Side-chain changes in a minibinder against a bacterial nucleotidyltransferase

The target was a putative bacterial nucleotidyltransferase. Its site ran along a helix bearing hydrophobic and acidic side chains, into the adjoining loop and strand.

Target sequence: MATETAIPGLSAELTSQLREELAKHPAISKAILFGSRAKGNFRPNSDIDLCLIAPELSFNEYLQVADAIDEILFPYSVDLILAHQVENPDVMEHIERVGVVVFQRLPNAG

Starting binder, 73 residues with two helices: NELEKLLTKEEKIGIKTAQYERRVRIITAYEKRVLEEYKNDEKMLKAKLKEIAGMFRQATELYLSKVRKVLAQ

In silico complex, binder last:
Amino acid sequence: MATETAIPGLSAELTSQLREELAKHPAISKAILFGSRAKGNFRPNSDIDLCLIAPELSFNEYLQVADAIDEILFPYSVDLILAHQVENPDVMEHIERVGVVVFQRLPNAG
Amino acid sequence: NELEKLLTKEEKIGIKTAQYERRVRIITAYEKRVLEEYKNDEKMLKAKLKEIAGMFRQATELYLSKVRKVLAQ
Repeated sequence: MATETAIPGLSAELTSQLREELAKHPAISKAILFGSRAKGNFRPNSDIDLCLIAPELSFNEYLQVADAIDEILFPYSVDLILAHQVENPDVMEHIERVGVVVFQRLPNAG
Repeated sequence: NELEKLLTKEEKIGIKTAQYERRVRIITAYEKRVLEEYKNDEKMLKAKLKEIAGMFRQATELYLSKVRKVLAQ
């Protein structure tokens, strides 16, 4: 549970720090890795593409989360998107189908 | 992280700029949806555009603070 899936190319320590930051924000129920790292065809400097399932997350809280994640993973490039703001539903369906869940809040823990 | 110690100020600022640009893309995507969804509701559109202006201000203030910290190093 604590380390369900490591992010390819990142240490277990960095992955754990990322999960701890996400856990601080109750509005975030899930984070899904997508893009080249989820597919396994990434380069060392490839983006870390994360989609947050967080329909009630305010912009102020999104900014706090994005800033914290950017500082944890600096200088890696992180593309942090919100599922409820993805305009194309086919893109969201793809992410949910083939993405890798890297954080999921337990129903009774939260 | 050790890579940060190897970067010039210009390189660090470039990374902070890229982070800022990603946050702006979130705001502009929301703006696009607001303009379409509320095009026939002038009162709600005005309220939403004021909210959006605040979001741009927040993102810009954070960016400038990050740049100032890099320049102060």

All structures and changes in binding were computed, and none was measured at the bench.

In round 1, the predicted affinity of the L7I and I15A variant came out far behind the start. The binder's Leu7 and Ile15 had both rested against target Phe74, and the variant could not be placed reliably. Thinner cover around that ring may have been the cause.

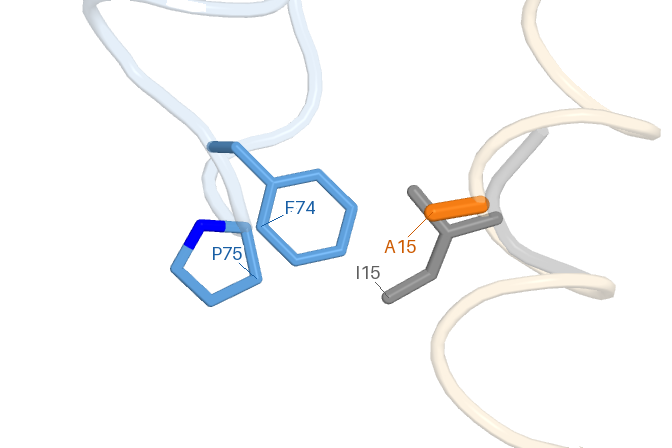
I15A overlaid on the earlier pose near target Phe74 and Pro75, with the old side chain gray, the new one orange and target residues blue. Here and below, any dashes link polar atoms that lie close in one sampled model; the description keeps to bonds found in a majority of the models.

Round 2 tried I26V and K32E, and the bottom line was better predicted binding. The smaller Val26 still met target Tyr62, and binder Arg33 gained contact with target Gln85. Binder Glu32 sat near the like-charged target Glu87, so the contacts did not fully explain the gain. This became the working design.

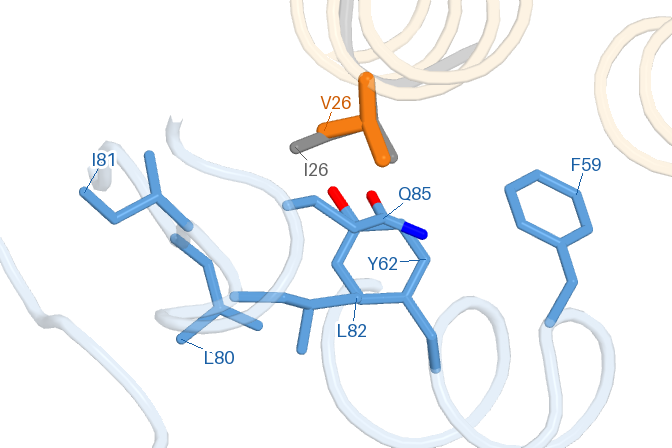
I26V among target Phe59, Tyr62 and Gln85.

When I15F and A59L were introduced in round 3, modelled binding declined sharply. Binder Ile15 had touched target Phe74, and binder Ala59 target Leu63. No dependable pose emerged, perhaps because the larger side chains lacked room.

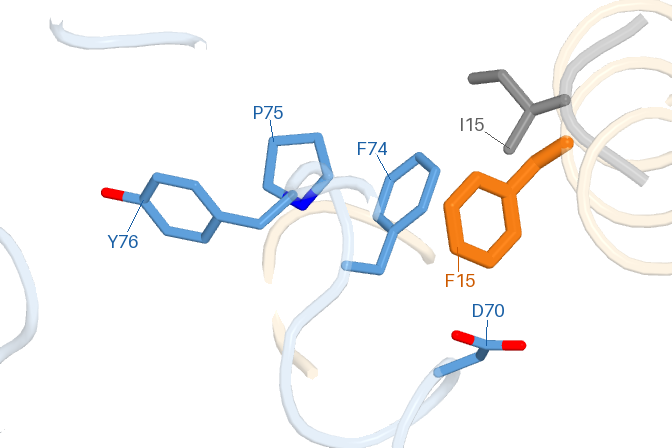
I15F beside target Asp70, Phe74, Pro75 and Tyr76.

For round 4, the prediction was that L7R and L62F weakened binding greatly. The leucines had lain against target Phe74 and against target Leu63 and Asp67, respectively. Charge at one spot or bulk at the other might have interfered, but the pose was too uncertain to tell.

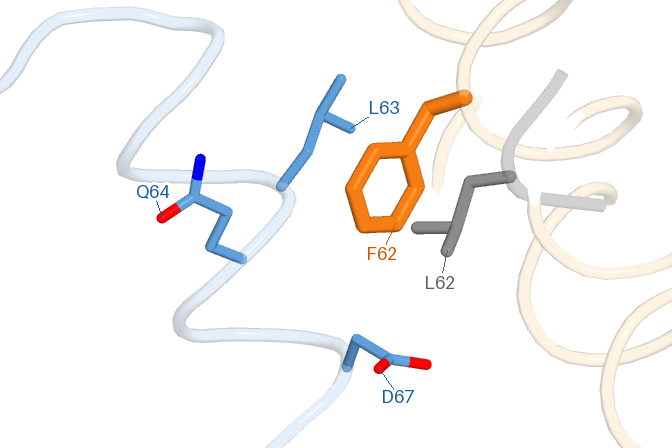
L62F near target Leu63, Gln64 and Asp67.

The computed outcome of E4Y and A29Q in round 5 was a large loss. Binder Tyr4 met target Phe74 as the glutamate had, while Gln29 found no lasting partner. Binder Val26 lost target Tyr62 and binder Leu62 lost target Asp67, which possibly outweighed new contacts nearby.

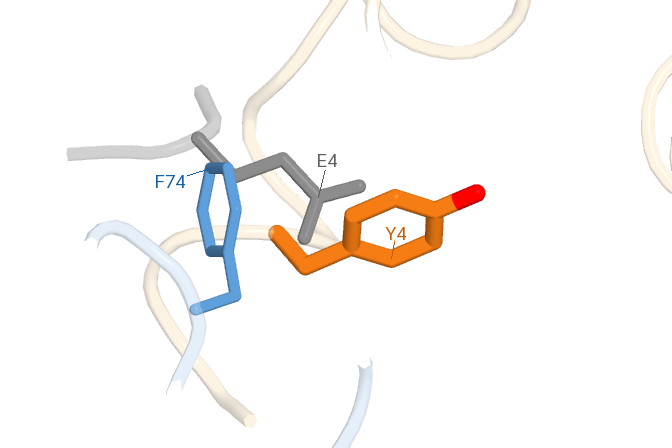
E4Y next to target Phe74.

In round 6, the expected affinity of the E4F and L7M variant fell far behind the working design. Binder Phe4 covered target Phe74 and Pro75, while position 7 traded Phe74 for Pro75. These reasonable-looking hydrophobic contacts did not explain the drop.

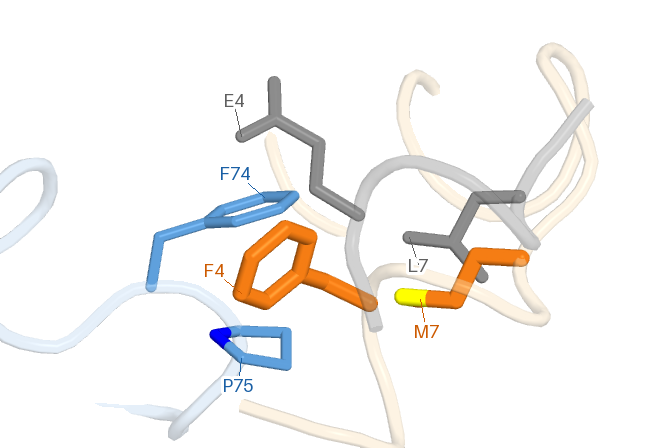
E4F and L7M with target Phe74 and Pro75.

For L7G and R22K in round 7, the bottom line was much poorer predicted binding, with no trustworthy pose. Glycine removed a side chain from target Phe74, and lysine replaced the arginine lying on target Val78. Either the lost packing or the loss of arginine's flat, charged head could have mattered.

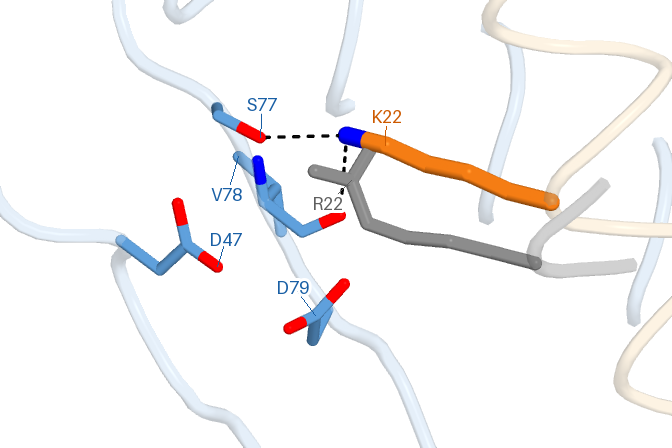
R22K near target Asp47, Ser77, Val78 and Asp79.

When round 8 brought in L7W and Q19R, modelled binding fell steeply. Binder Arg19 added hydrogen bonds to the target backbone at Asp70 and Tyr76, but Trp7 sat on target Pro75 instead of Phe74. The binder shifted, and its Lys16 lost a salt bridge to target Glu71, which may have contributed.

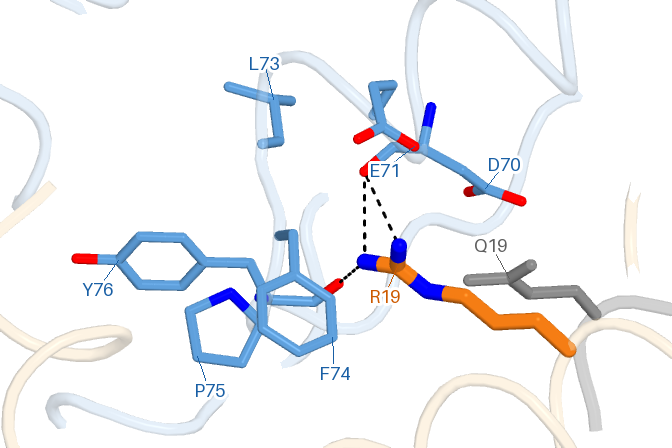
Q19R among target Asp70, Glu71, Phe74 and Tyr76.

In round 9, Q19E and R22M were predicted to weaken binding. The binder docked differently, with its Glu19 near target Asp79 rather than Asp70, and its Met22 against target Tyr62, Ile81, Leu82 and Gln85 rather than Val78. A more negative face probably suited this acidic surface less well.

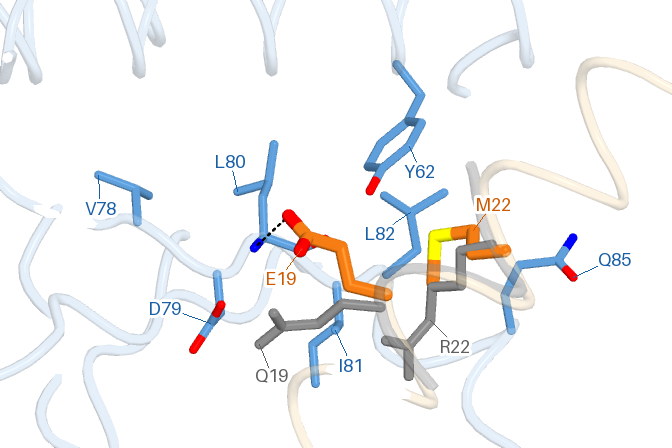
R22M and Q19E near target Tyr62, Asp79 and Leu80, with the old binder overlaid on the new pose.

The computed result of Q19M and V26F in round 10 was a large loss. Binder Met19 reached target Phe74 as well as Asp70, and Phe26 stayed on target Tyr62. However, the pose moved and binder Arg33 left target Gln85 and Glu87, perhaps displaced by the bulky ring.

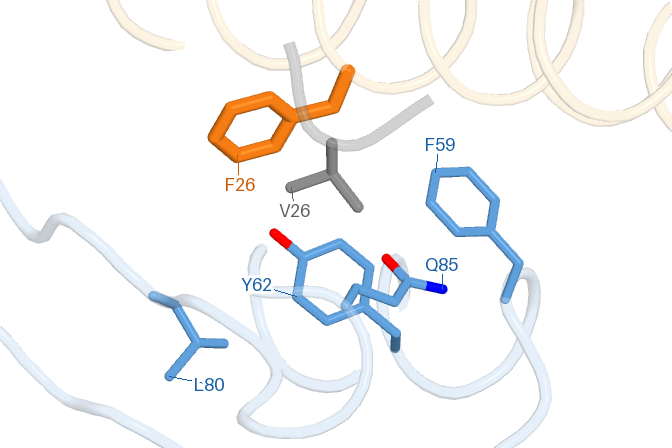
V26F beside target Phe59, Tyr62, Leu80 and Gln85.

In round 11, the predicted affinity of the L3V and R22Q variant trailed the working design badly. Binder Leu3 had touched target Pro75, and Arg22 target Val78. Shortening both and removing a charge might explain why no reliable pose remained.

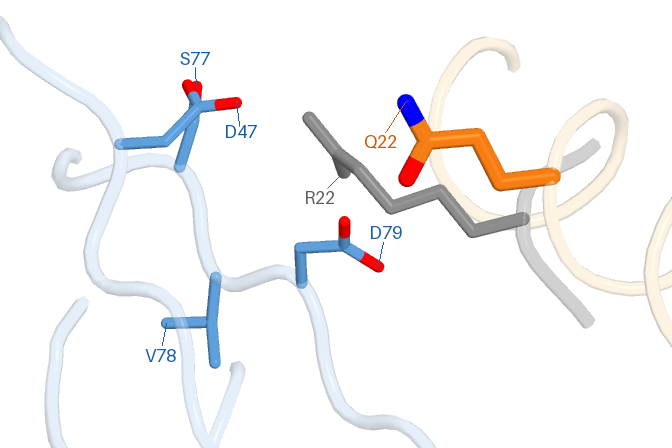
R22Q overlaid on the earlier pose near target Asp47, Val78 and Asp79.

Round 12 paired K16R with Q19R, and the upshot was much better predicted binding. Binder Arg16 kept the salt bridge to target Glu71 and also leaned on Phe74. Binder Arg19, where glutamine had simply touched target Asp70, also reached Glu71 and Phe74 and hydrogen-bonded to the backbone of Asp70 and Tyr76. The pose shifted, putting binder Leu3, Leu7 and Lys12 on target Tyr76, Pro75 and Phe74, respectively. Arginine can pair with an acid while lying against a ring, which plausibly suited this spot. Both changes entered the working design.

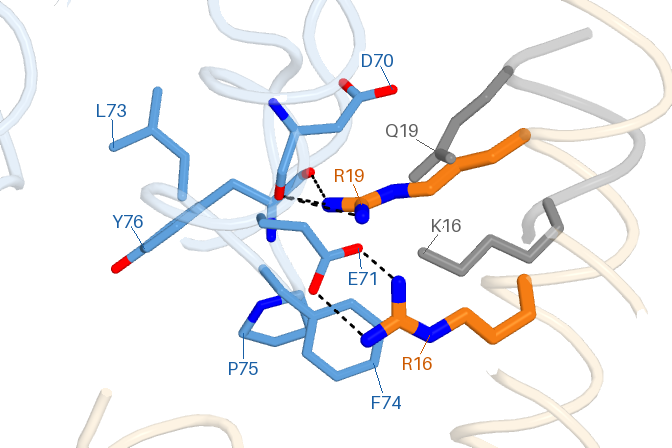
Q19R and K16R with target Asp70, Glu71, Phe74 and Tyr76.

When R16L and V26A went in for round 13, modelled binding declined. Binder Leu16 retained target Phe74 but could not pair with Glu71, and Ala26 only grazed target Phe59 and Tyr62, where valine had nestled. Either loss could have been responsible.

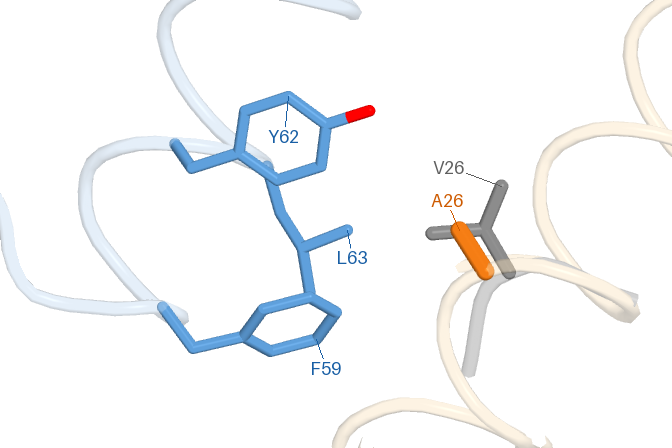
V26A facing target Phe59, Tyr62 and Leu63.

The prediction for R23M and L62K in round 14 was weaker binding. Binder Arg23 had formed salt bridges with target Asp67 and Asp70, whereas methionine merely brushed Leu63 and Ala66. Binder Lys62 and Lys66 now paired with target Asp67, apparently too little to compensate, especially as binder Arg19 and Arg22 also lost salt bridges.

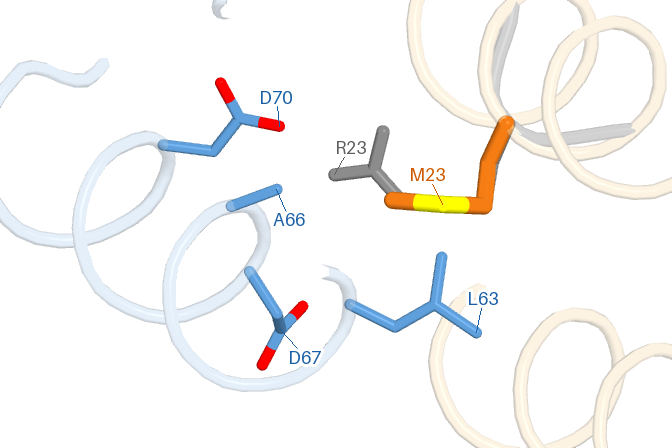
R23M near target Leu63, Ala66, Asp67 and Asp70.

In round 15, the computed outcome of E4L and I27K was a large loss. Binder Leu4 added target Pro75 to its Phe74 contact, while Lys27 kept target Phe59 but lost Leu63. Placing a charge on that hydrophobic patch may have been costly.

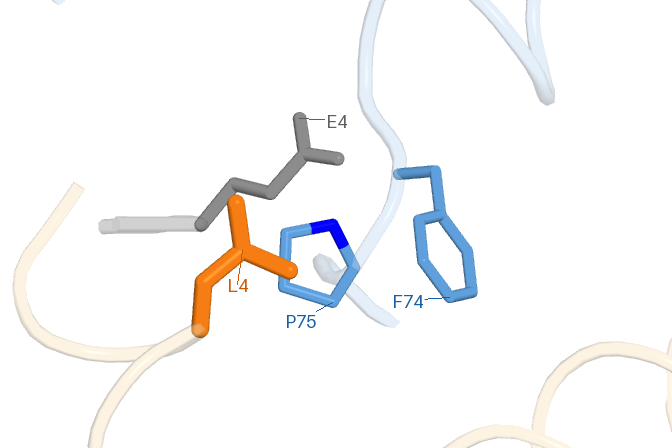
E4L beside target Phe74 and Pro75.

The expected affinity of round 16's V26Y and Y30F variant came out behind the working design. Binder Tyr26 gained target Ile81 and a hydrogen bond to Gln85, but position 30 let go of target Phe59. The binder also moved, losing the Leu3, Leu7 and Lys12 contacts from round 12, so local gains seemingly cost fit elsewhere.

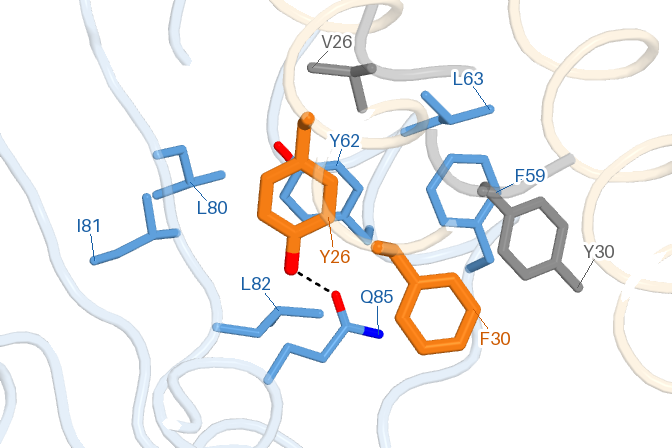
V26Y and Y30F among target Phe59, Tyr62, Ile81 and Gln85.

Round 17 tried R19Q and L35R, and the bottom line was improved predicted binding. The restored binder Gln19 touched only target Asp70, giving up arginine's hydrogen bonds and salt bridge, and binder position 35 had no stable partner before or after. The contacts did not explain the gain, though it suggested that Arg19 was dispensable. Both changes were kept.

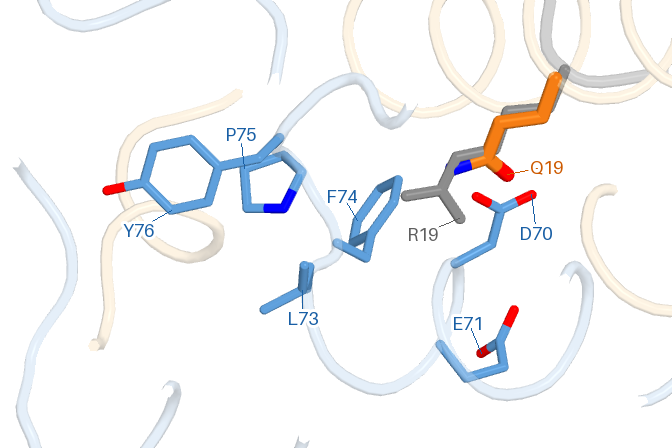
R19Q near target Asp70, Glu71, Phe74 and Tyr76.

That design was the best overall, predicted to bind far better than the start, and it carried K16R, I26V, K32E and L35R.

Final sequence: NELEKLLTKEEKIGIRTAQYERRVRVITAYEERVREEYKNDEKMLKAKLKEIAGMFRQATELYLSKVRKVLAQ

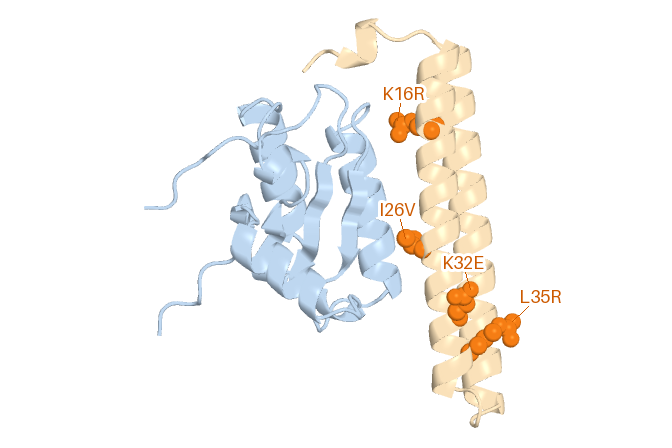
The final complex, with the target pale blue, the binder pale orange and side chains that differ from the start as orange spheres.

Since changes always came in pairs, preferences at single positions are inferences. The predictions favored positive binder side chains facing the target's acids: Arg16 and Lys66 at Glu71, Arg22 at Asp47 and Asp79, and Arg23 at Asp67 and Asp70. Neutral glutamine sufficed at binder position 19. Around the target's Phe74, Pro75 and Tyr76, they favored keeping binder Leu3, Leu7 and Ile15, flanked by Glu4 and Lys12. On the target's Phe59, Tyr62 and Leu63 patch, they favored the binder's compact, hydrophobic Val26 and Ile27, supported by Tyr30 and Met55.

The predictions went against every variant that replaced binder Glu4, Leu7, Ile15, Arg22, Arg23 or Leu62, put alanine or an aromatic ring at position 26, or put lysine at 27. Extra contacts at one residue were a poor guide to how the whole binder was expected to fare.